A surface of short helix and neighboring loops poses a chemical problem: a binder must cover greasy side chains while accommodating the charges and backbone groups among them. Here that surface belongs to Sjögren's syndrome scleroderma autoantigen 1 from Thermoprotei, and the binder is a nanobody.

Target sequence: MERGSSSELVKRMSELLKAGAAMLAETCPSCGSPLFKLRGGEIICPLHGKVFLVRSEEEASTASVISVLSKIEDLASVKMMELVKRLSSNNDPLDLEALAKWLEIVQRIQDIKKSLSQPSAAHAQKTERSKQEREKE

Starting nanobody: QVQLQESGGGLVQPGGSLRLSCAASGSIFSILMMGWYRQVPGKERELVATITKDGEPFFADSARGRFTISRGNAKNTVYLQMNNLKPEDTAVYYCWSLYGYGGFRMTWGQGTQVTVSS

Modelled complex:
């Protein structure tokens, strides 16, 4: 636990409550803090920001894909930094090509994440009906 | 770990008062905040009040002006004084605690029934 994080959590929780946010029964998977629902409907951890609550297997599967994509972005950042260091020392065309490929991968990941976060009207309707049917059963 | 024990619930007439108590035990020096939720069957839990380890209170709109929350320093006990009780205050009242445990952890008591008969 980082120094001062307990005091910071209590301060931010107090500020959220005073601003009218609702304290939820669910907790942050990273730190265990209670989650808060803002007036706009967004759910946040006071220390870690935006959190998605998964309500179905379809939402769990989507969240799992997004998690894997985020890990690939982290790896891309490491690999691109290594390539930048090498390119600072020499002008190897293969390193430049590798950097270009990593940038393309990151762009495709961002496009995929945007698509998964903004379902079409048809997809949203199907997803909502399937979830409702399972919850009734 | 922190364990919580509520007491003080019961049946009262409208306009009456009750004092709920919540005693914490275990890793009490790690407690950061305590408070009360209430729940009417079939409805979502509603926050009633919080109090920080430094004694700073917060009240939900439904409680503000009628309820007070305080701490007994020696025993990590929290009190909820409920005045001018109304039938809509009828609920199970749960004490909760937020404490440090590697990260953070919430714990809840078993609840105490408050019934305000009209």
């Amino acid at each position: 636990m980082e120094r001062g994080s307990s005091s910071e959590l209590v301060k931010r929780m107090s500020e959220l409550l005073k601003a009218g946010a609702a304290m939820l029964a669910e907790t942050c998977p990273s730190c265990g803090s209670p989650l808060f629902k803002l007036r706009g409907g967004e759910i946040i951890c006071p220390l870690h920001g935006k959190v998605f609550l998964v309500r179905s297997e379809e939402e769990a599967s989507t969240a799992s894909v997004i998690s894997v994509l985020s890990k690939i972005e982290d790896l891309a950042s490491v690999k691109m930094m290594e390539l930048v260091k090498r390119l600072s020392s020499n002008n190897d065309p293969l390193d430049l090509e590798a950097l270009a490929k990593w940038l393309e991968i990151v762009q495709r990941i961002q496009d995929i994440k945007k698509s998964l976060s903004q379902p079409s009207a048809a997809h949203a309707q199907k997803t909502e009906r399937s979830k409702q049917e399972r919850e009734k059963e | 770990q922190v364990q919580l024990q509520e007491s003080g619930g019961g049946l009262v007439q409208p306009g009456g008062s009750l004092r709920l108590s919540c005693a914490a035990s275990g890793s009490i020096f790690s407690i950061l905040m305590m408070g009360w939720y209430r729940q009417v069957p079939g409805k979502e839990r509603e926050l009633v009040a919080t109090i920080t380890k430094d004694g700073e209170p917060f009240f939900a709109d439904s409680a503000r002006g009628r309820f007070t929350i305080s701490r007994g320093n020696a025993k990590n006990t929290v009190y909820l004084q409920m005045n001018n009780l109304k039938p809509e205050d009828t609920a199970v009242y749960y004490c909760w605690s937020l404490y440090g445990y590697g990260g953070f952890r919430m714990t809840w008591g078993q609840g105490t029934q408050v019934t305000v008969s009209s």

Nothing was assayed: every structure and effect on binding is a model's prediction. Numbering runs sequentially along each chain, without an antibody scheme. Each step makes replacements in the incumbent, the best binder so far.

## Step 1: Phe104

In the binder's CDR3, Phe104 lies against target Ser5, Ser6, Leu9, Cys31, Gly32 and Leu47, with a backbone hydrogen bond to Cys31. Could Phe104→Leu tighten the hold?

No, the predicted hold is far looser. No reliable pose emerges, perhaps because leucine cannot span helix and loop as a flat ring does.

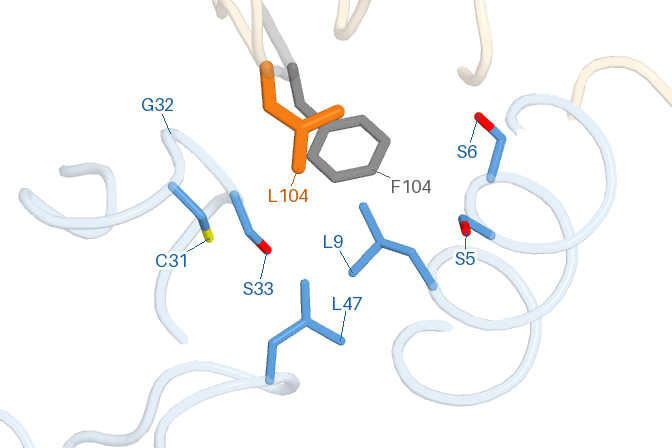
Phe104→Leu near target Ser6, Leu9 and Cys31, with the old side chain gray, the new orange and target residues blue. Only one of the repeated predictions is pictured each time, with dashes for its possible hydrogen bonds; a bond that most other predictions lack is treated as absent in the text.

## Step 2: Phe58

Phe58 in CDR2 rests on target Leu17 and Lys18. Can I order Phe58→Met without losing binding?

No, predicted binding drops. Methionine keeps those contacts, but binder Glu56 loses its salt bridge to Lys18. A flexible chain may support this patch less firmly.

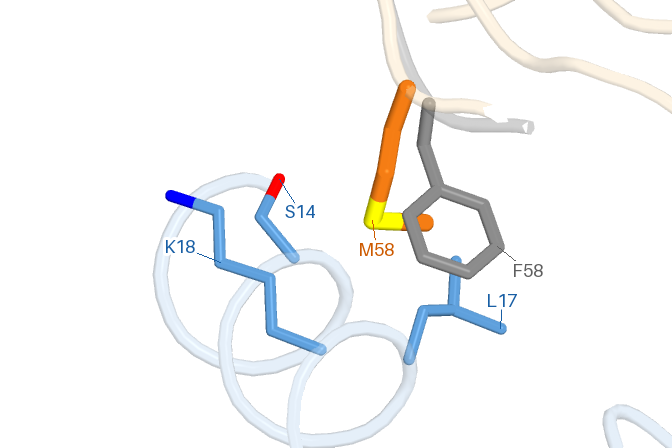
Phe58→Met beside target Ser14, Leu17 and Lys18.

## Step 3: Phe58

Does Phe58→Gln, at the same contact with target Leu17 and Lys18, weaken or strengthen the grip?

It weakens the modelled grip. Glutamine touches only Lys18 and the salt bridge goes, although binder Leu47 reaches Leu17. A flexible, polar side chain probably covers leucine poorly.

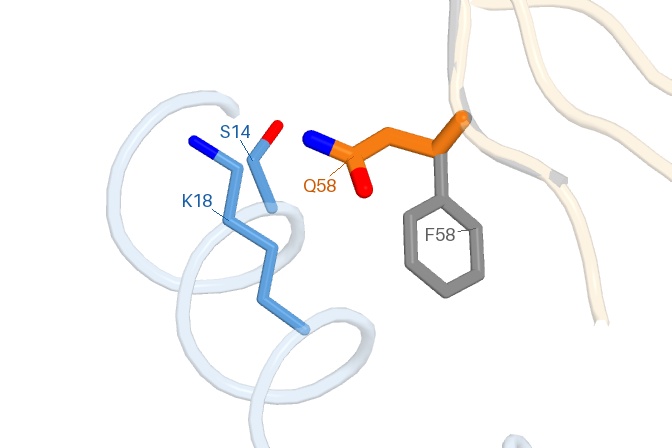
Phe58→Gln near target Ser14 and Lys18, with the old binder overlaid on the new pose.

## Step 4: Phe104

Could Phe104→Trp, enlarging the ring between target Leu9 and Cys31, give a tighter hold?

No, the computed hold is looser. The pose becomes uncertain, and the double ring may be too bulky here.

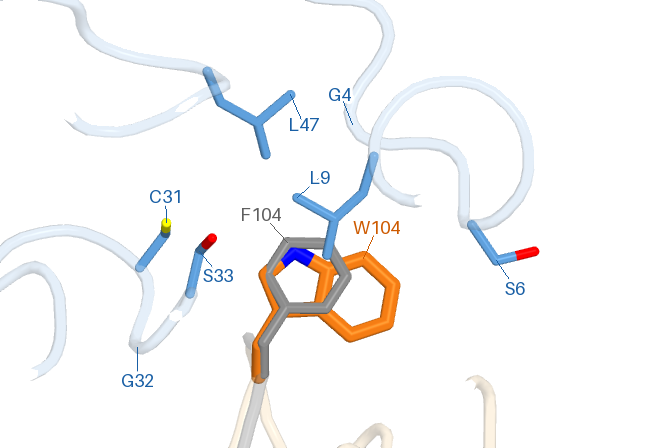
Phe104→Trp near target Leu9, Cys31 and Leu47.

## Step 5: Glu56

Glu56 in CDR2 forms the salt bridge with target Lys18. Is Glu56→Ser safe to order?

Yes, predicted binding holds about steady, though the incumbent stays. Serine makes no lasting target contact, suggesting that the bridge contributes little and that its loss alone does not explain the position 58 results.

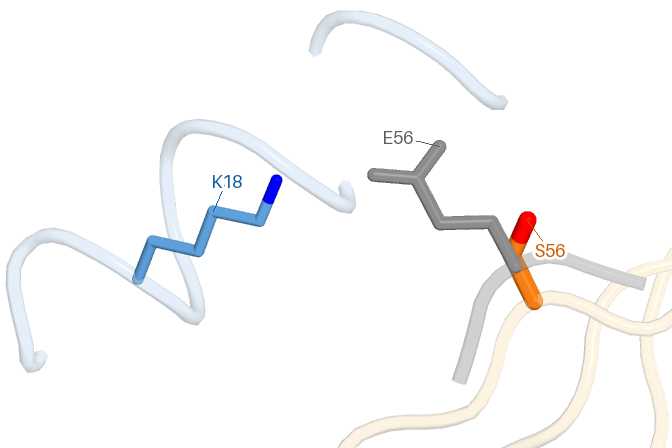
Glu56→Ser near target Lys18.

## Step 6: Met33

Met33 in CDR1 leans on target Met13. Which way does Met33→Phe move the grip?

It strengthens the predicted grip, and this design becomes the incumbent. The ring covers Val10 as well as Met13, plausibly burying more of the greasy helix face. Binder Leu32 gains Val10 as Thr52 loses it, and binder Tyr37 shifts its hydrogen bond from the backbone of target Met23 to that of Leu24.

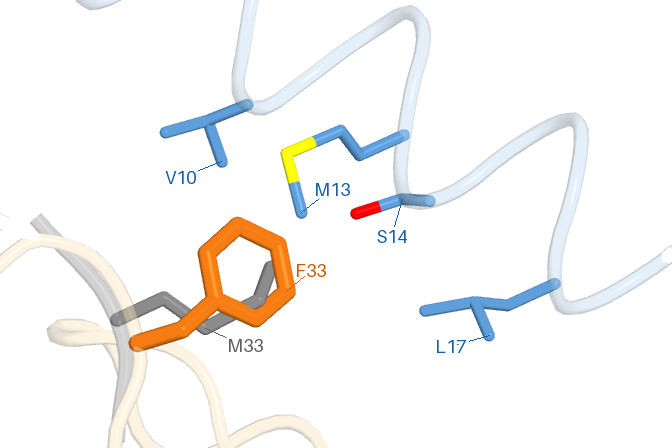
Met33→Phe against target Val10 and Met13.

## Step 7: Tyr101 and Met106

In CDR3, Tyr101 has no stable target contact, while Met106 lies on target Ala25, Thr27 and Pro34. Could Tyr101→Ser with Met106→Arg tighten the hold?

No, the modelled hold loosens. Ser101 likewise stays clear of the target. Arg106 touches Ala25 and hydrogen-bonds to the Leu24 and Ala25 backbone, but leaves Thr27 and Pro34. This pair alone cannot show which replacement is responsible.

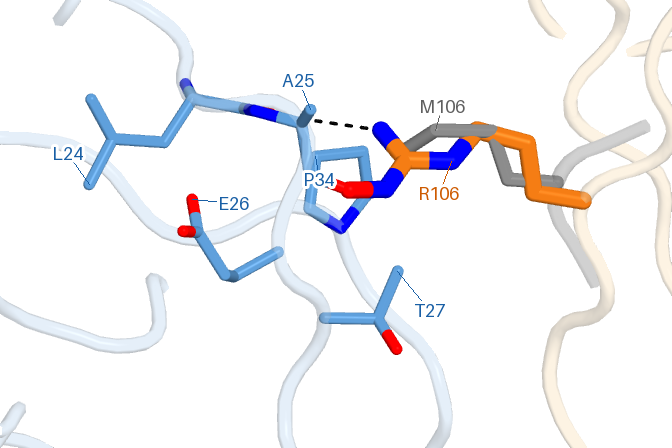
Met106→Arg near target Leu24, Ala25, Thr27 and Pro34.

## Step 8: Met106

Can I order Met106→Arg alone, changing only the residue on target Ala25, Thr27 and Pro34, without losing binding?

No, binding is expected to drop even with Tyr101 intact. Arginine offers just a hydrogen bond to the Ala25 backbone, which apparently fails to repay the lost nonpolar packing.

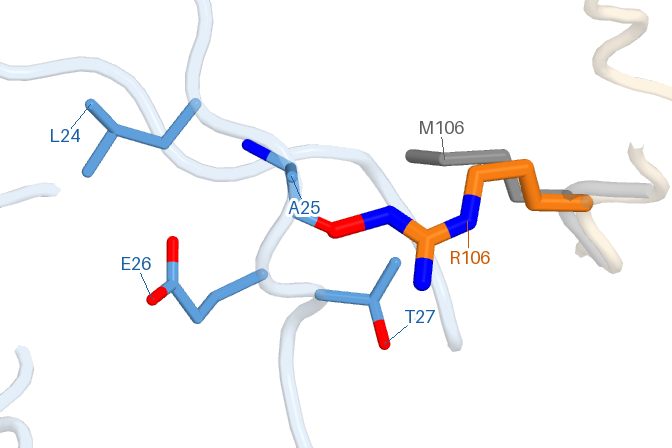
Met106→Arg near target Ala25 and Thr27, with the old binder overlaid on the new pose.

## Step 9: Leu98

Leu98 in CDR3 touches target Met13 and Pro34. Does Leu98→Val weaken or strengthen the grip?

It greatly weakens the computed grip, leaving no trustworthy pose. In this incumbent, the shorter side chain may leave a gap that nothing offsets.

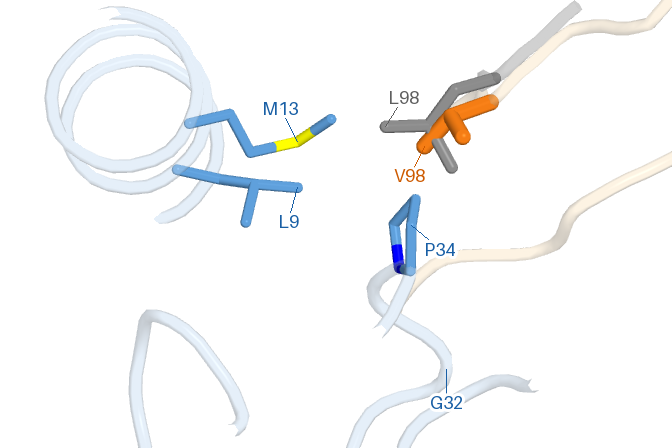
Leu98→Val near target Leu9, Met13 and Pro34.

## Step 10: Thr50 and Gly103

Thr50 in CDR2 meets target Met23, and Gly103 in CDR3 grazes Cys31. Could Thr50→Gln with Gly103→Ser give a tighter hold?

No, the predicted hold is much looser, with no dependable pose. Glutamine might crowd Met23, but the effects of the two replacements cannot be separated.

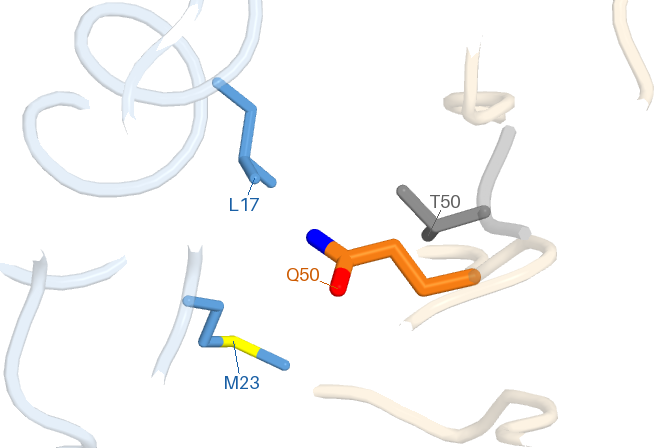
Thr50→Gln near target Leu17 and Met23.

## Step 11: Gly102

Gly102 in CDR3 makes no steady contact with the target. Can I safely order Gly102→Asn?

Yes, modelled binding is about the same, and the incumbent remains. Binder Trp96 slips off target Pro34, but asparagine stays away from the interface, which probably explains the tolerance.

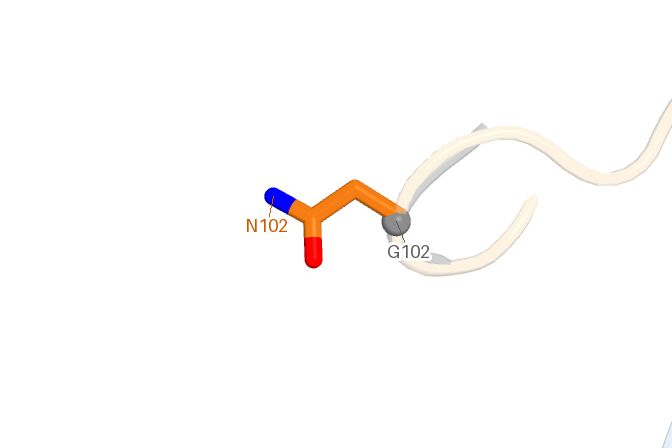
Gly102→Asn, with the old binder overlaid on the new pose and no target residue near enough to draw.

## Step 12: Phe33

Phe33 covers target Val10 and Met13. What does Phe33→Gly do to the grip?

It sharply weakens the predicted grip, and no convincing pose is found. Removing the side chain presumably leaves a hollow over the hydrophobic helix face.

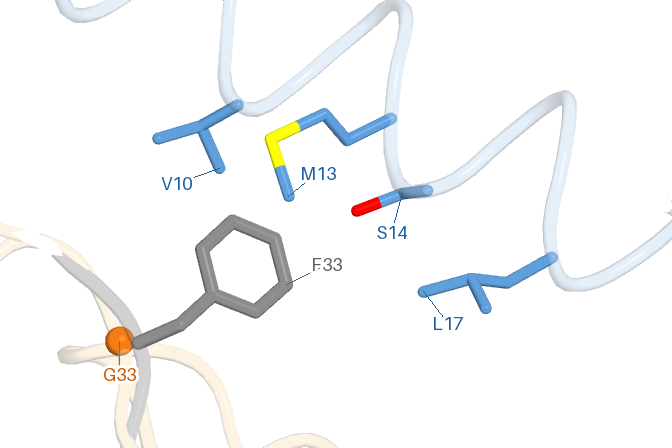
Phe33→Gly near target Val10 and Met13, with the variant overlaid on the earlier pose.

## Step 13: Phe58

Phe58 now touches target Ser14, Leu17 and Lys18. Could Phe58→Ile tighten the hold?

Yes, the computed hold is tighter, making this the incumbent. Isoleucine keeps those contacts, while binder Leu47, Thr52 and Trp96 gain target Leu17, Val10 and Met13 respectively. Binder Tyr37 releases Leu24 and Ala25. Compact, greasy and stiffer than methionine or glutamine, isoleucine may seat the helix better, though those alternatives were tried before Phe33 was present.

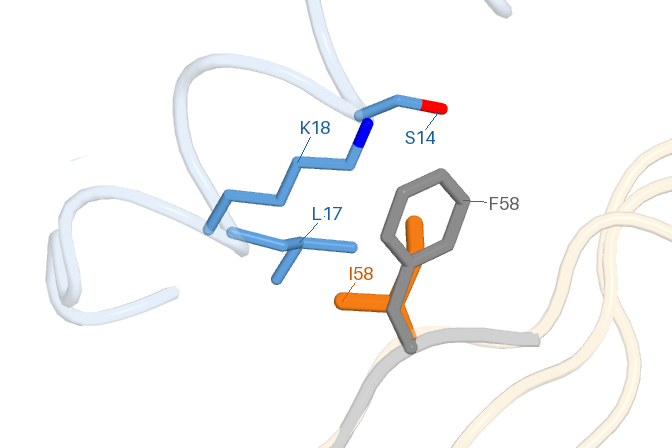
Phe58→Ile against target Ser14, Leu17 and Lys18.

## Step 14: Lys53 and Phe104

Lys53 in CDR2 brushes target Ser7 and Val10, while Phe104 contacts Ser5, Ser6, Leu9, Cys31, Ser33 and Leu47. Can I order Lys53→Arg with Phe104→Tyr without losing binding?

Yes, binding is predicted to stay similar, so the incumbent stands. Arg53 hydrogen-bonds to Ser7. Tyr104 keeps the Cys31 backbone bond and adds one to the Ser6 backbone, but leaves Ser5 and target Leu47. A single aromatic ring seems to fit, although opposing effects could be cancelling.

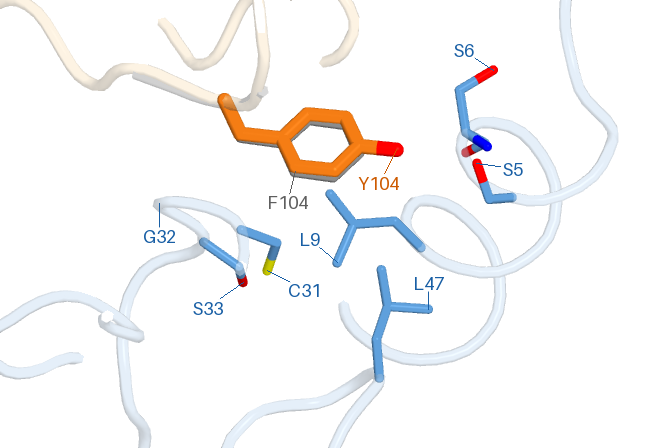
Phe104→Tyr near target Ser6, Leu9 and Cys31.

## Step 15: Leu98 and Gly103

Leu98 sits on target Leu9, Met13 and Pro34, and Gly103 skims Cys31. Does Leu98→Val with Gly103→Arg weaken or strengthen the grip?

It strengthens the modelled grip, and both replacements enter the incumbent. Val98 retains Met13 and Pro34, while Arg103 lies on Cys31 and hydrogen-bonds to the Pro29 and Ser30 backbone. Binder Lys53 gains Val10 and Tyr101 makes a backbone bond to Ser6, while Phe104 loses target Ser33 and Leu47.

Arginine's anchoring of the loop may offset the shorter valine that fared badly in step 9. However, Ile58 has also arrived since, and neither replacement is isolated in this background.

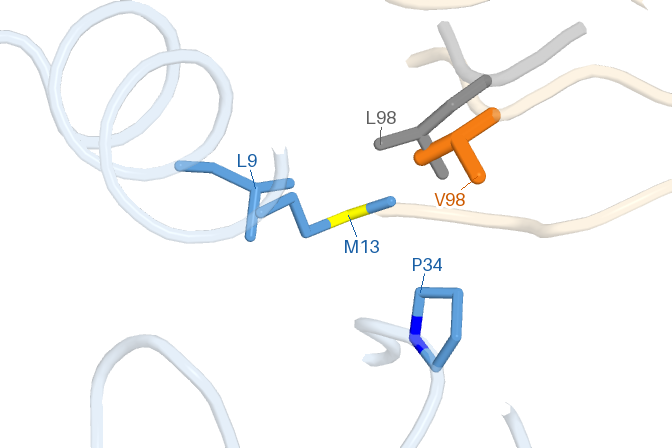
Leu98→Val near target Leu9, Met13 and Pro34.

## Step 16: Phe33

Phe33 spans target Val10, Met13 and Leu17. Could Phe33→Ile give a tighter hold?

No, the predicted hold is far looser. Isoleucine only grazes Met13 and Leu17, and binder Lys53 loses Val10. Greasiness alone seems insufficient without the ring's reach.

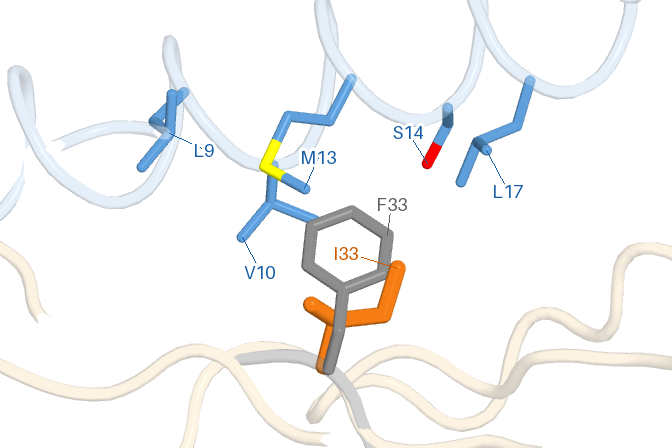
Phe33→Ile near target Val10, Met13 and Leu17.

## What the target wants

The best design comes from step 15 and carries Met33→Phe, Phe58→Ile, Leu98→Val and Gly103→Arg. It is predicted to bind far better than the start, with a confidently modelled interface.

Final nanobody: QVQLQESGGGLVQPGGSLRLSCAASGSIFSILFMGWYRQVPGKERELVATITKDGEPIFADSARGRFTISRGNAKNTVYLQMNNLKPEDTAVYYCWSVYGYGRFRMTWGQGTQVTVSS

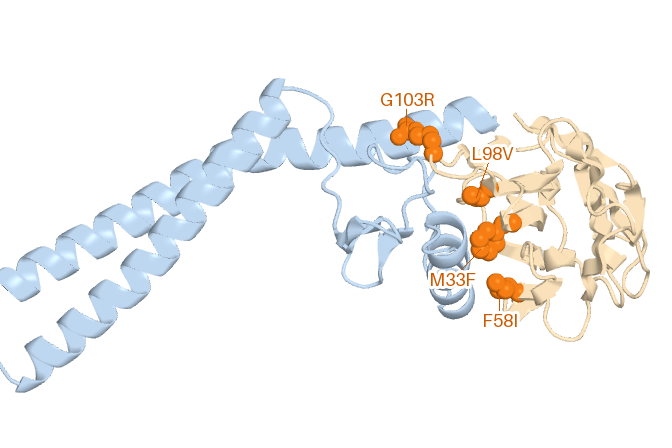
The final complex, with the target pale blue, the binder pale orange and side chains that differ from the start as orange spheres.

The predictions favor fitted hydrophobic cover for the target's helix: a broad ring at binder position 33 over Val10, Met13 and Leu17, and compact isoleucine at 58 beside Leu17. Toward the loops, they favor phenylalanine at 104, or possibly tyrosine, with its backbone bond to Cys31, and nonpolar methionine at 106 on Pro34. Valine at 98 is supported only alongside Ile58 and Arg103, which bonds to the target's loop backbone. Binder positions 56 and 102 appear tolerant.

The predictions argue against glycine or isoleucine at 33, methionine or glutamine at 58, leucine or tryptophan at 104, arginine at 106, Gln50 paired with Ser103, and shortening Leu98 on its own.